The target is a gamma-glutamylcyclotransferase family protein from Bacillaceae.

Target sequence: MDKVHRKFFIAYGSLMNVDKMVQVCPESYVFGWGSIQDFELEGRALENLKSSAGCNVPVVLYSITAEDEIELASFFDLEVYRKVELNVILTDVNDMVAPYSADYYREGIKGLVYIMKHGKMVNRSPRLLVILLNFLL

Starting nanobody (VHH), numbered sequentially rather than by an antibody scheme: QVQLQESGGGLVEAGGSLRLSCLGSGLTSSFEQVGWFRQAPGKEREFVASILSRSGSTNYADSVKGRFTISRDNAKNTVYLQMSSLKPEDTAVYYCAGLLVGRQKVWGQGTQVTVSS

Modelled complex:
């Protein structure tokens, strides 16, 4: 039996919606739900995480394949976004995919997330902006 | 109202086979994942197998890999668990569960599987 190597992806804002996420990443599934510490959600047409001491952002932690990661890289405008790794403290875990572990709740889990590069302008493409607005609406 | 109903449990000799069914009105595209759990007397409920609704990708607990197969029949709104090479330690109440969009989980009532040595 072959095993698929998977990574964790942190979704905030619109990609927390599983229907939207599966359209981008067909093999993705929810691993758990939680938050990122010391950030707040910002943005209008394009979403972002901004450092903010004492604030928390609710997120969904997805398990994704390498092919899903390629689709995410195509979905995000890499002139605007950079891929980083952040720690998520889980409040609940999808027990259809993970055995119980107290460590998810205490120590958290690292995942990939896209945040805006400092000082970057929003992409001026009208088509990309319309696509993002449809996801938000 | 979304409800799940398991069937196919029973008594079987070690080494035998059994197929469980999970039927759900509204089971079709409403669930992102459907899976099976089991609980033996005096033990905690444990994951057995799951299937993603869109892709059909499957996951299995290590204890059942190679012996159990989860599958779905979209036309019948049914998810199956084919169990082969059954062992006495597979004896448990088996529960079907569905994960709805928005992280709600729906459980069936359970079906007893007893494997005699």
């Amino acid at each position: 039996m072959d095993k698929v190597h998977r990574k964790f992806f942190i979704a905030y804002g619109s990609l927390m919606n599983v229907d939207k996420m599966v359209q981008v990443c067909p093999e993705s599934y929810v691993f758990g739900w939680g938050s990122i510490q010391d950030f707040e959600l910002e943005g209008r047409a394009l979403e972002n995480l901004k450092s903010s001491a004492g604030c928390n952002v609710p997120v969904v932690l997805y398990s994704i394949t390498a092919e899903d990661e390629i689709e995410l890289a195509s979905f995000f405008d890499l002139e605007v976004y950079r891929k980083v790794e952040l720690n998520v403290i889980l409040t609940d875990v999808n027990d259809m995919v993970a055995p119980y572990s107290a460590d998810y709740y205490r120590e958290g889990i690292k995942g990939l997330v896209y945040i805006m590069k400092h000082g970057k302008m929003v992409n001026r493409s009208p088509r990309l902006l319309v696509i993002l607005l449809n996801f938000l609406l | 109202q979304v409800q799940l109903q398991e069937s196919g449990g029973g008594l079987v000799e070690a080494g035998g086979s059994l197929r469980l069914s999970c039927l759900g009105s509204g089971l079709t595209s409403s669930f992102e994942q459907v899976g099976w759990f089991r609980q033996a007397p005096g033990k905690e409920r444990e994951f057995v197998a799951s299937i993603l609704s869109r892709s059909g990708s499957t996951n299995y607990a290590d204890s059942v890999k190679g012996r159990f197969t989860i599958s779905r029949d979209n036309a019948k709104n049914t998810v199956y668990l084919q169990m082969s090479s059954l062992k006495p330690e597979d004896t448990a109440v088996y529960y079907c569960a569905g994960l709805l969009v928005g992280r709600q989980k729906v459980w069936g009532q359970g079906t007893q599987v007893t494997v005699s040595s």

All structures and binding outcomes here are computational estimates, and none has been measured.

## Design 1: T28A

Under T28A, predicted binding to the target is essentially unaffected. Neither threonine nor alanine makes a lasting target contact at this CDR1 position, so trimming the side chain appears to cost the interface nothing. The starting nanobody remains the best design so far.

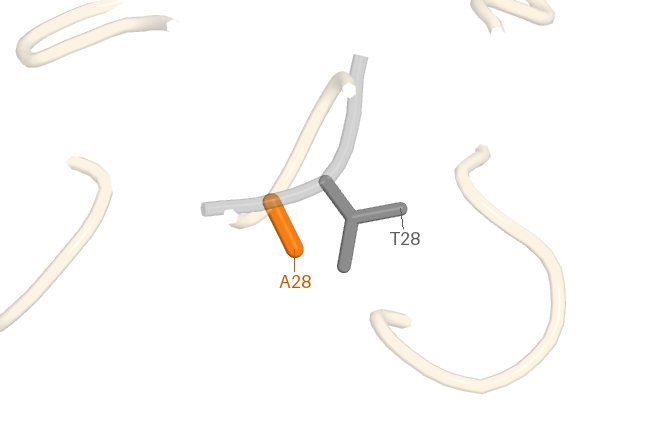
T28A, with no target residue near enough to draw; close-ups show the old side chain in gray, the new one in orange and target residues in blue. These views use one predicted model apiece and draw its polar contacts as dashes; the text goes by what most predictions agree on, which may be fewer bonds.

## Design 2: V34E/S55R/R103Y

With V34E/S55R/R103Y, binding is expected to decrease relative to the best design so far. Beforehand, the binder's Val34 (CDR1) grazes target Met96, its Ser55 (CDR2) grazes target Pro26 and Glu27, and its Arg103 (CDR3) rests on target Trp33. The variant cannot be placed reliably on the target, so there are no new contacts to compare and no single change to blame. All three are dropped.

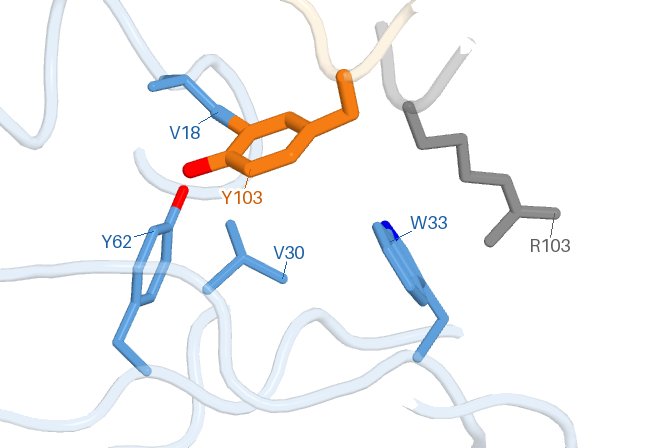
R103Y with target Val18, Val30, Trp33 and Tyr62.

## Design 3: G35L/S55H/R103Q

Once G35L/S55H/R103Q is made, the binder is predicted to grip the target more loosely, and the changes are not kept. No dependable binding arrangement emerges. The binder's Gly35 in CDR1 lies just within reach of target Met96, so a leucine there might crowd the methionine. However, Ser55 and Arg103 of the binder are replaced too, and the effects cannot be separated.

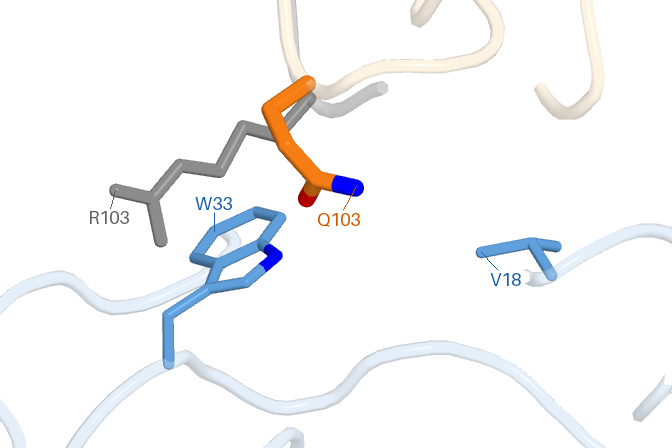
R103Q laid onto the earlier design's pose, with target Val18 and Trp33.

## Design 4: R54P

Under R54P, predicted binding is worse. The binder's Arg54 in CDR2 lies against target Val22, whereas the proline variant has no well-defined position on the target. Proline both removes a long side chain and restricts the backbone, and either effect could unsettle this loop. Arginine stays.

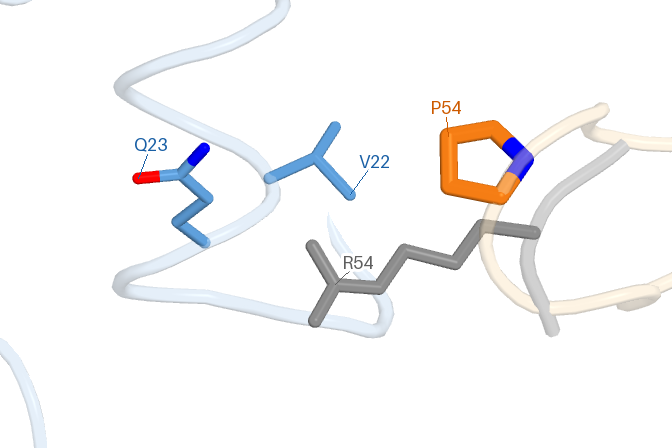
R54P with target Val22 and Gln23.

## Design 5: R103L

With R103L, binding is expected to increase greatly over the best design so far. Arginine at this CDR3 position rests on target Trp33, and leucine keeps that contact while adding target Val30. The likely reason for the gain is that a compact, uncharged side chain suits this hydrophobic patch better than a long, charged one. The improvement comes even though the binder's Ser50 loses its hydrogen bond to the backbone of target Met96. R103L is carried forward.

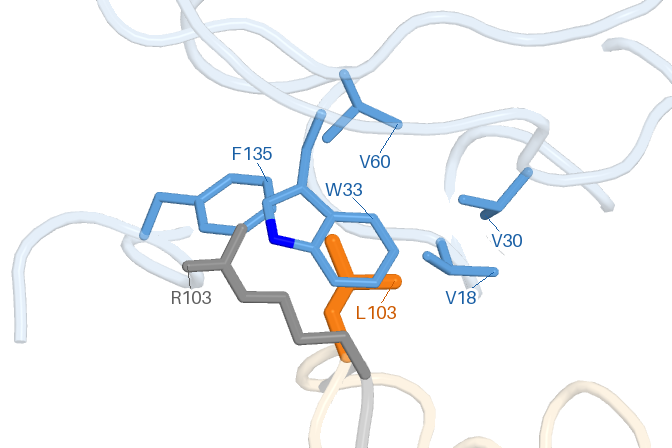
R103L with target Val18, Val30, Trp33, Val60 and Phe135.

## Design 6: L52D

Once L52D is made, the binder is predicted to hold the target more loosely. The binder's Leu52 in CDR2 packs against target Tyr29, but the shorter, charged aspartate only brushes that aromatic residue, and the binder shifts on the target.

In the new position, binder Gln33 meets target Val97, and binder Ser50 and Arg54 hydrogen-bond to the target backbone at Met96 and Ser28, respectively. Meanwhile, binder Glu32 leaves target Val18, and binder Asn59 loses a hydrogen bond to the backbone of target Met96. The gains apparently do not repay the losses, and leucine is retained.

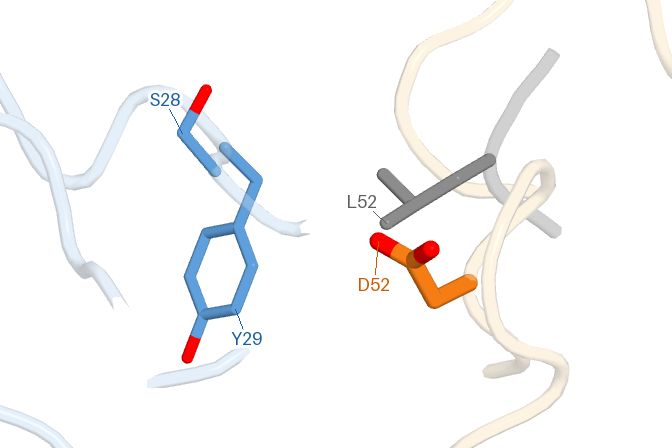
L52D with target Ser28 and Tyr29.

## Design 7: G35V/S55E/L99Y

Under G35V/S55E/L99Y, predicted binding is far worse. All three original residues touch the target lightly, with the binder's Gly35 and its CDR3 residue Leu99 both bordering target Met96. Enlarging both could overfill that space, but this is only a guess, since the variant yields no trustworthy pose and also adds a charge in CDR2. The changes are discarded.

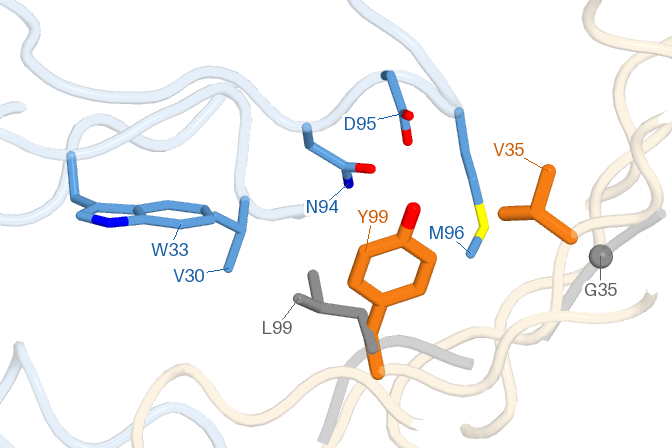
L99Y and G35V laid onto the earlier design's pose, with target Val30, Trp33, Asn94, Asp95 and Met96.

## Design 8: L100T

With L100T, binding is expected to increase. Neither residue at this CDR3 position holds a steady contact with the target, so the effect seems indirect. The neighboring binder residue, Leu99, now packs against target Val30 and Trp33, although binder Lys105 stops packing against target Met96. Threonine branches close to the backbone and may favor a loop shape that seats its neighbor better. The best design so far now carries L100T/R103L.

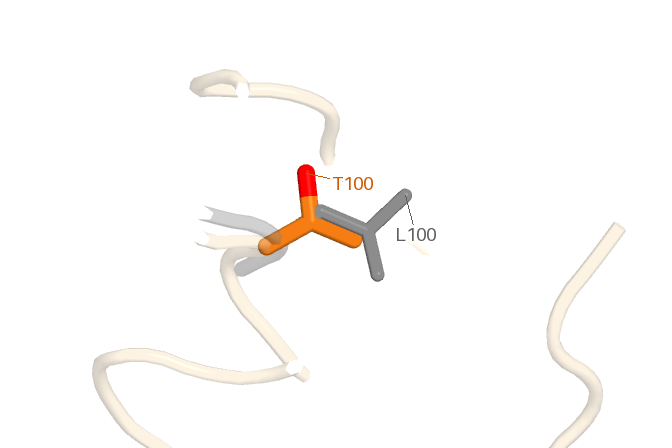
L100T, with no target residue close enough to be drawn.

## Design 9: L99M

Once L99M is made, the modelled grip on the target loosens. Methionine keeps leucine's contacts with target Val30 and Trp33 and also reaches target Asn94, so the contacts alone do not explain the decline. One possibility is that the flexible methionine costs more to hold in place than the branched leucine. The change is not kept.

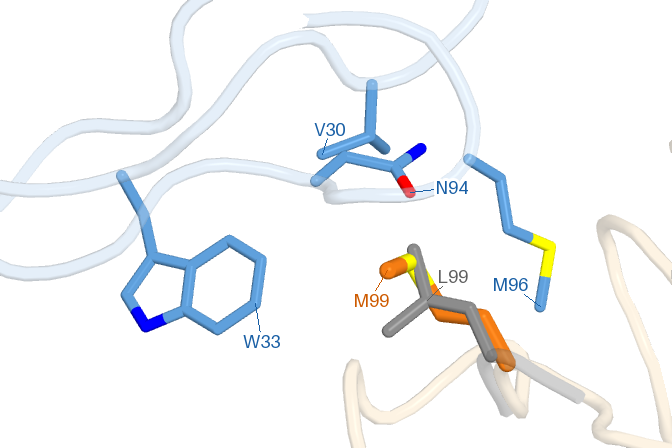
L99M with target Val30, Trp33, Asn94 and Met96.

## Design 10: E32S

Under E32S, predicted binding is about the same. The binder's Glu32 in CDR1 leans on target Val18, which the shorter serine hardly reaches. This suggests that a charged glutamate gains little from lying against a nonpolar valine. The best design so far is unchanged.

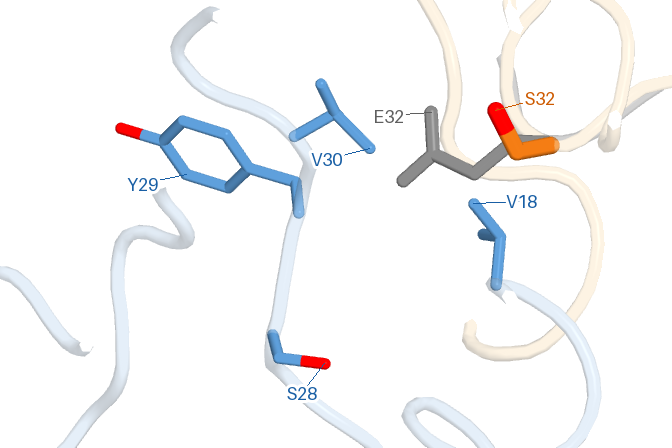
E32S with target Val18, Ser28, Tyr29 and Val30.

## Design 11: L103R

With L103R, binding is expected to fall sharply. The restored arginine still lies on target Trp33 and even forms a salt bridge with target Asp92, but it gives up target Val30. Elsewhere in CDR3, Leu99 also loses target Val30, and Val101 loses target Asp19. This mirrors design 5 and suggests that a salt bridge here cannot replace the loop's hydrophobic packing. Leucine stays.

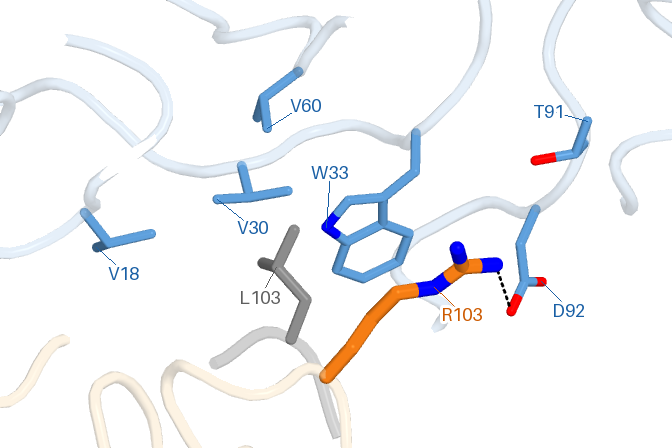
L103R with target Val18, Val30, Trp33, Val60, Thr91 and Asp92.

## Design 12: K105Y

Once K105Y is made, the binder is predicted to grip less tightly than the best design so far. Its Lys105 in CDR3 forms a salt bridge with target Asp95. Tyrosine trades this for hydrogen bonds to the target backbone at Val93 and Asp95, plus packing against target Met96. At this position the charge pair appears to be worth more than its replacements, and lysine is retained.

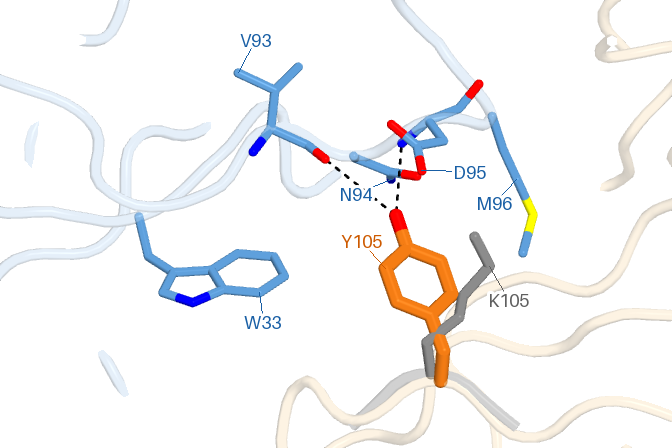
K105Y with target Trp33, Val93, Asn94, Asp95 and Met96.

## Design 13: S30N/E32Y/V101L

Under S30N/E32Y/V101L, predicted binding is better. In CDR1, Tyr32 keeps glutamate's contact with target Val18, adds packing against target Val30 and hydrogen-bonds to that residue's backbone. In CDR3, Leu101 sits on target Val18, a more natural partner for a nonpolar side chain than target Asp19, where valine sat. Binder position 30 has no stable contact before or after.

The binder's Leu103 also reaches target Val60, while CDR2 loses the contacts of Leu52 with target Tyr29, Arg54 with target Val22 and Ser57 with target Glu27. Fuller coverage of the hydrophobic patch plausibly outweighs these losses, though no one change can be credited. All three are carried forward.

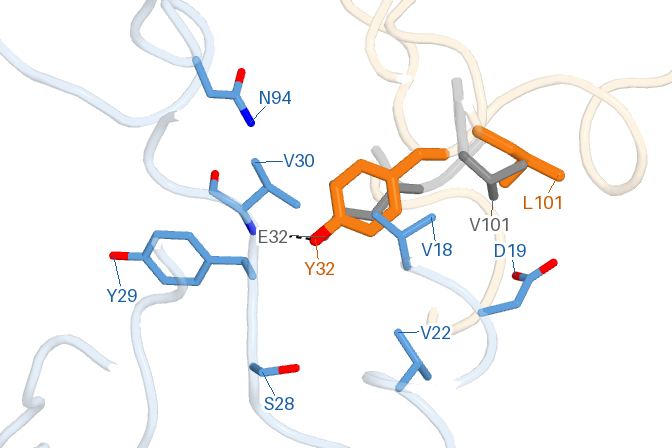
E32Y and V101L with target Val18, Asp19, Val22, Ser28, Tyr29, Val30 and Asn94.

## Design 14: T28A/S53I/L103F

With T28A/S53I/L103F, binding is expected to stay level with the best design so far. Binder positions 28 and 53 make no lasting target contact in either form. The binder's Phe103 keeps leucine's contacts with target Val30, Trp33 and Val60 and adds target Val18, but binder Leu101 loses that same valine. The larger ring may simply take over a neighbor's contact. None of the changes is adopted.

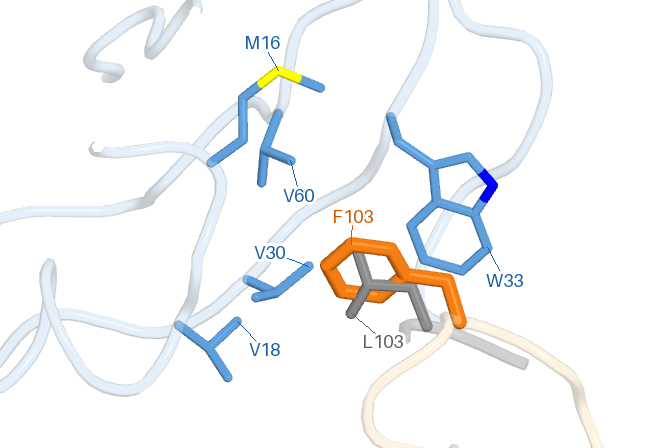
L103F with target Met16, Val18, Val30, Trp33 and Val60.

## Design 15: Y32I/L52D/L101F

Once Y32I/L52D/L101F is made, the predicted grip weakens. The binder's Ile32 still meets target Val18 but lacks tyrosine's packing and hydrogen bond at target Val30. Its Asp52 loses leucine's faint contact with target Tyr29, and its Phe101 spans target Val18 and Asp19.

Binder Leu99 gains target Asn94, but binder Leu103 slips off target Val60, and binder Asn59 loses its hydrogen bond to the backbone of target Met96. Removing the tyrosine is a plausible cause, although L52D is also unfavorable on its own in design 6. The set is dropped.

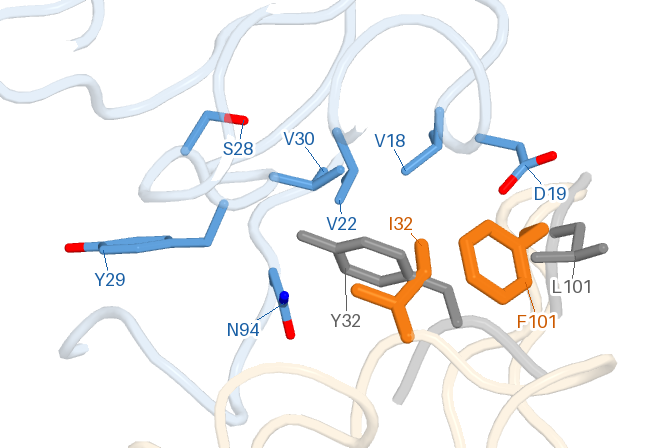
Y32I and L101F with target Val18, Asp19, Val22, Ser28, Tyr29, Val30 and Asn94.

## Design 16: R54K

Under R54K, modelled binding is essentially unchanged. In the best design so far, the binder's Arg54 forms a salt bridge with target Asp19, and lysine forms one too. Either positive side chain seems to serve, and arginine stays.

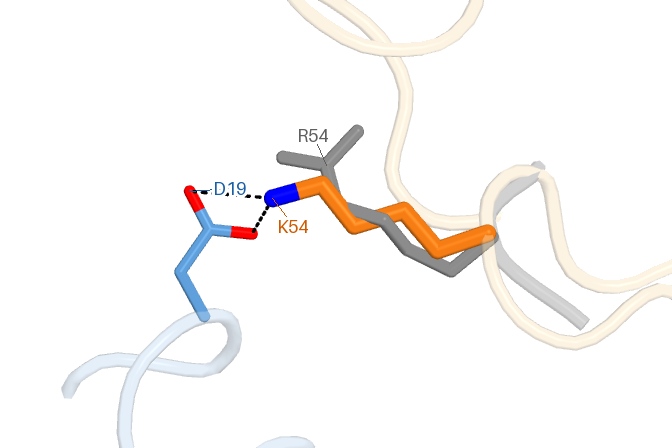
R54K with target Asp19.

## Design 17: Y32W/L52Q/L101V

With Y32W/L52Q/L101V, binding is expected to decrease greatly. The binder's Trp32 covers target Val18 and Val30 but lacks tyrosine's hydrogen bond to the backbone. Its shorter Val101 no longer holds target Val18, and its Gln52 only skims target Ser28 and Tyr29. The missing hydrogen bond and the lost packing may both matter, but their shares are unknown. The changes are not kept.

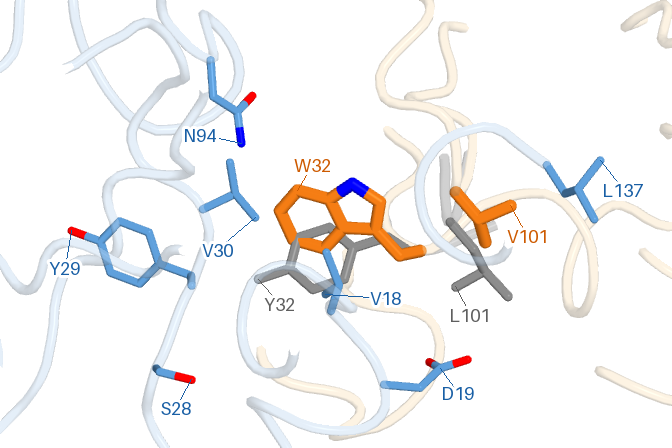
Y32W and L101V with target Val18, Asp19, Ser28, Tyr29, Val30, Asn94 and Leu137.

## Design 18: L99A

Once L99A is made, the binder is predicted to grip far more loosely. Leucine rests against target Trp33, whereas alanine contacts target Met96 instead. Binder Arg54 loses its salt bridge with target Asp19, and binder Leu103 exchanges target Val60 for Asn94, while binder Leu52 regains target Tyr29. These scattered effects suggest that leucine's bulk helps position the wider interface, and it is retained.

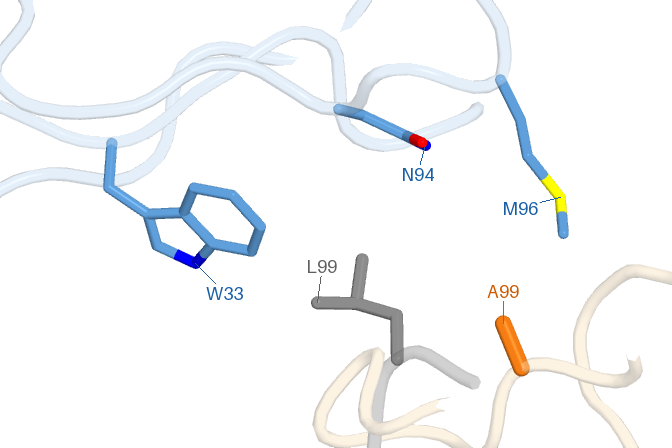
L99A with target Trp33, Asn94 and Met96.

## The final design and what the target wants

The best design overall is design 13, which carries S30N/E32Y/L100T/V101L/R103L. It is predicted to bind far better than the starting nanobody, and its interface is modelled with confidence.

Final sequence: QVQLQESGGGLVEAGGSLRLSCLGSGLTSNFYQVGWFRQAPGKEREFVASILSRSGSTNYADSVKGRFTISRDNAKNTVYLQMSSLKPEDTAVYYCAGLTLGLQKVWGQGTQVTVSS

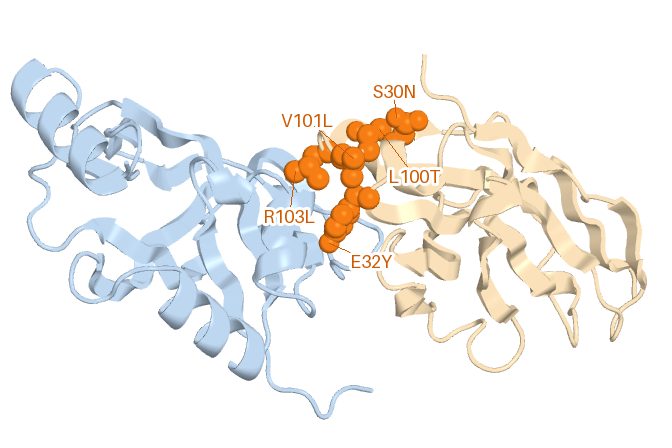
The whole final complex, with the target in pale blue, the binder in pale orange and the side chains that differ from the start as orange spheres.

The predictions chiefly favor nonpolar coverage of target Val18, Val30, Trp33 and Val60. Leucine does far better than arginine at binder position 103, where phenylalanine also appears tolerated, and it beats both methionine and alanine at position 99. The binder's Tyr32 and Leu101 extend this coverage, with the tyrosine adding a hydrogen bond to the target backbone, although their support comes only from combined changes. Threonine is favored over leucine at binder position 100, probably through loop shape.

Target Met96 is a second focus, surrounded by the binder's Gln33, Phe37, Phe47, Ser50 and Lys105, with binder Asn59 hydrogen-bonding to its backbone. Of these, only Lys105 is varied, and the predictions favor keeping its positive charge opposite target Asp95. Either arginine or lysine at binder position 54 pairs with target Asp19.

The predictions disfavor aspartate at binder position 52 and proline at 54, and, less certainly, larger residues in place of the binder's Gly35. They also weigh against gaining new contacts at the expense of CDR3's hydrophobic packing or its salt bridge with target Asp95.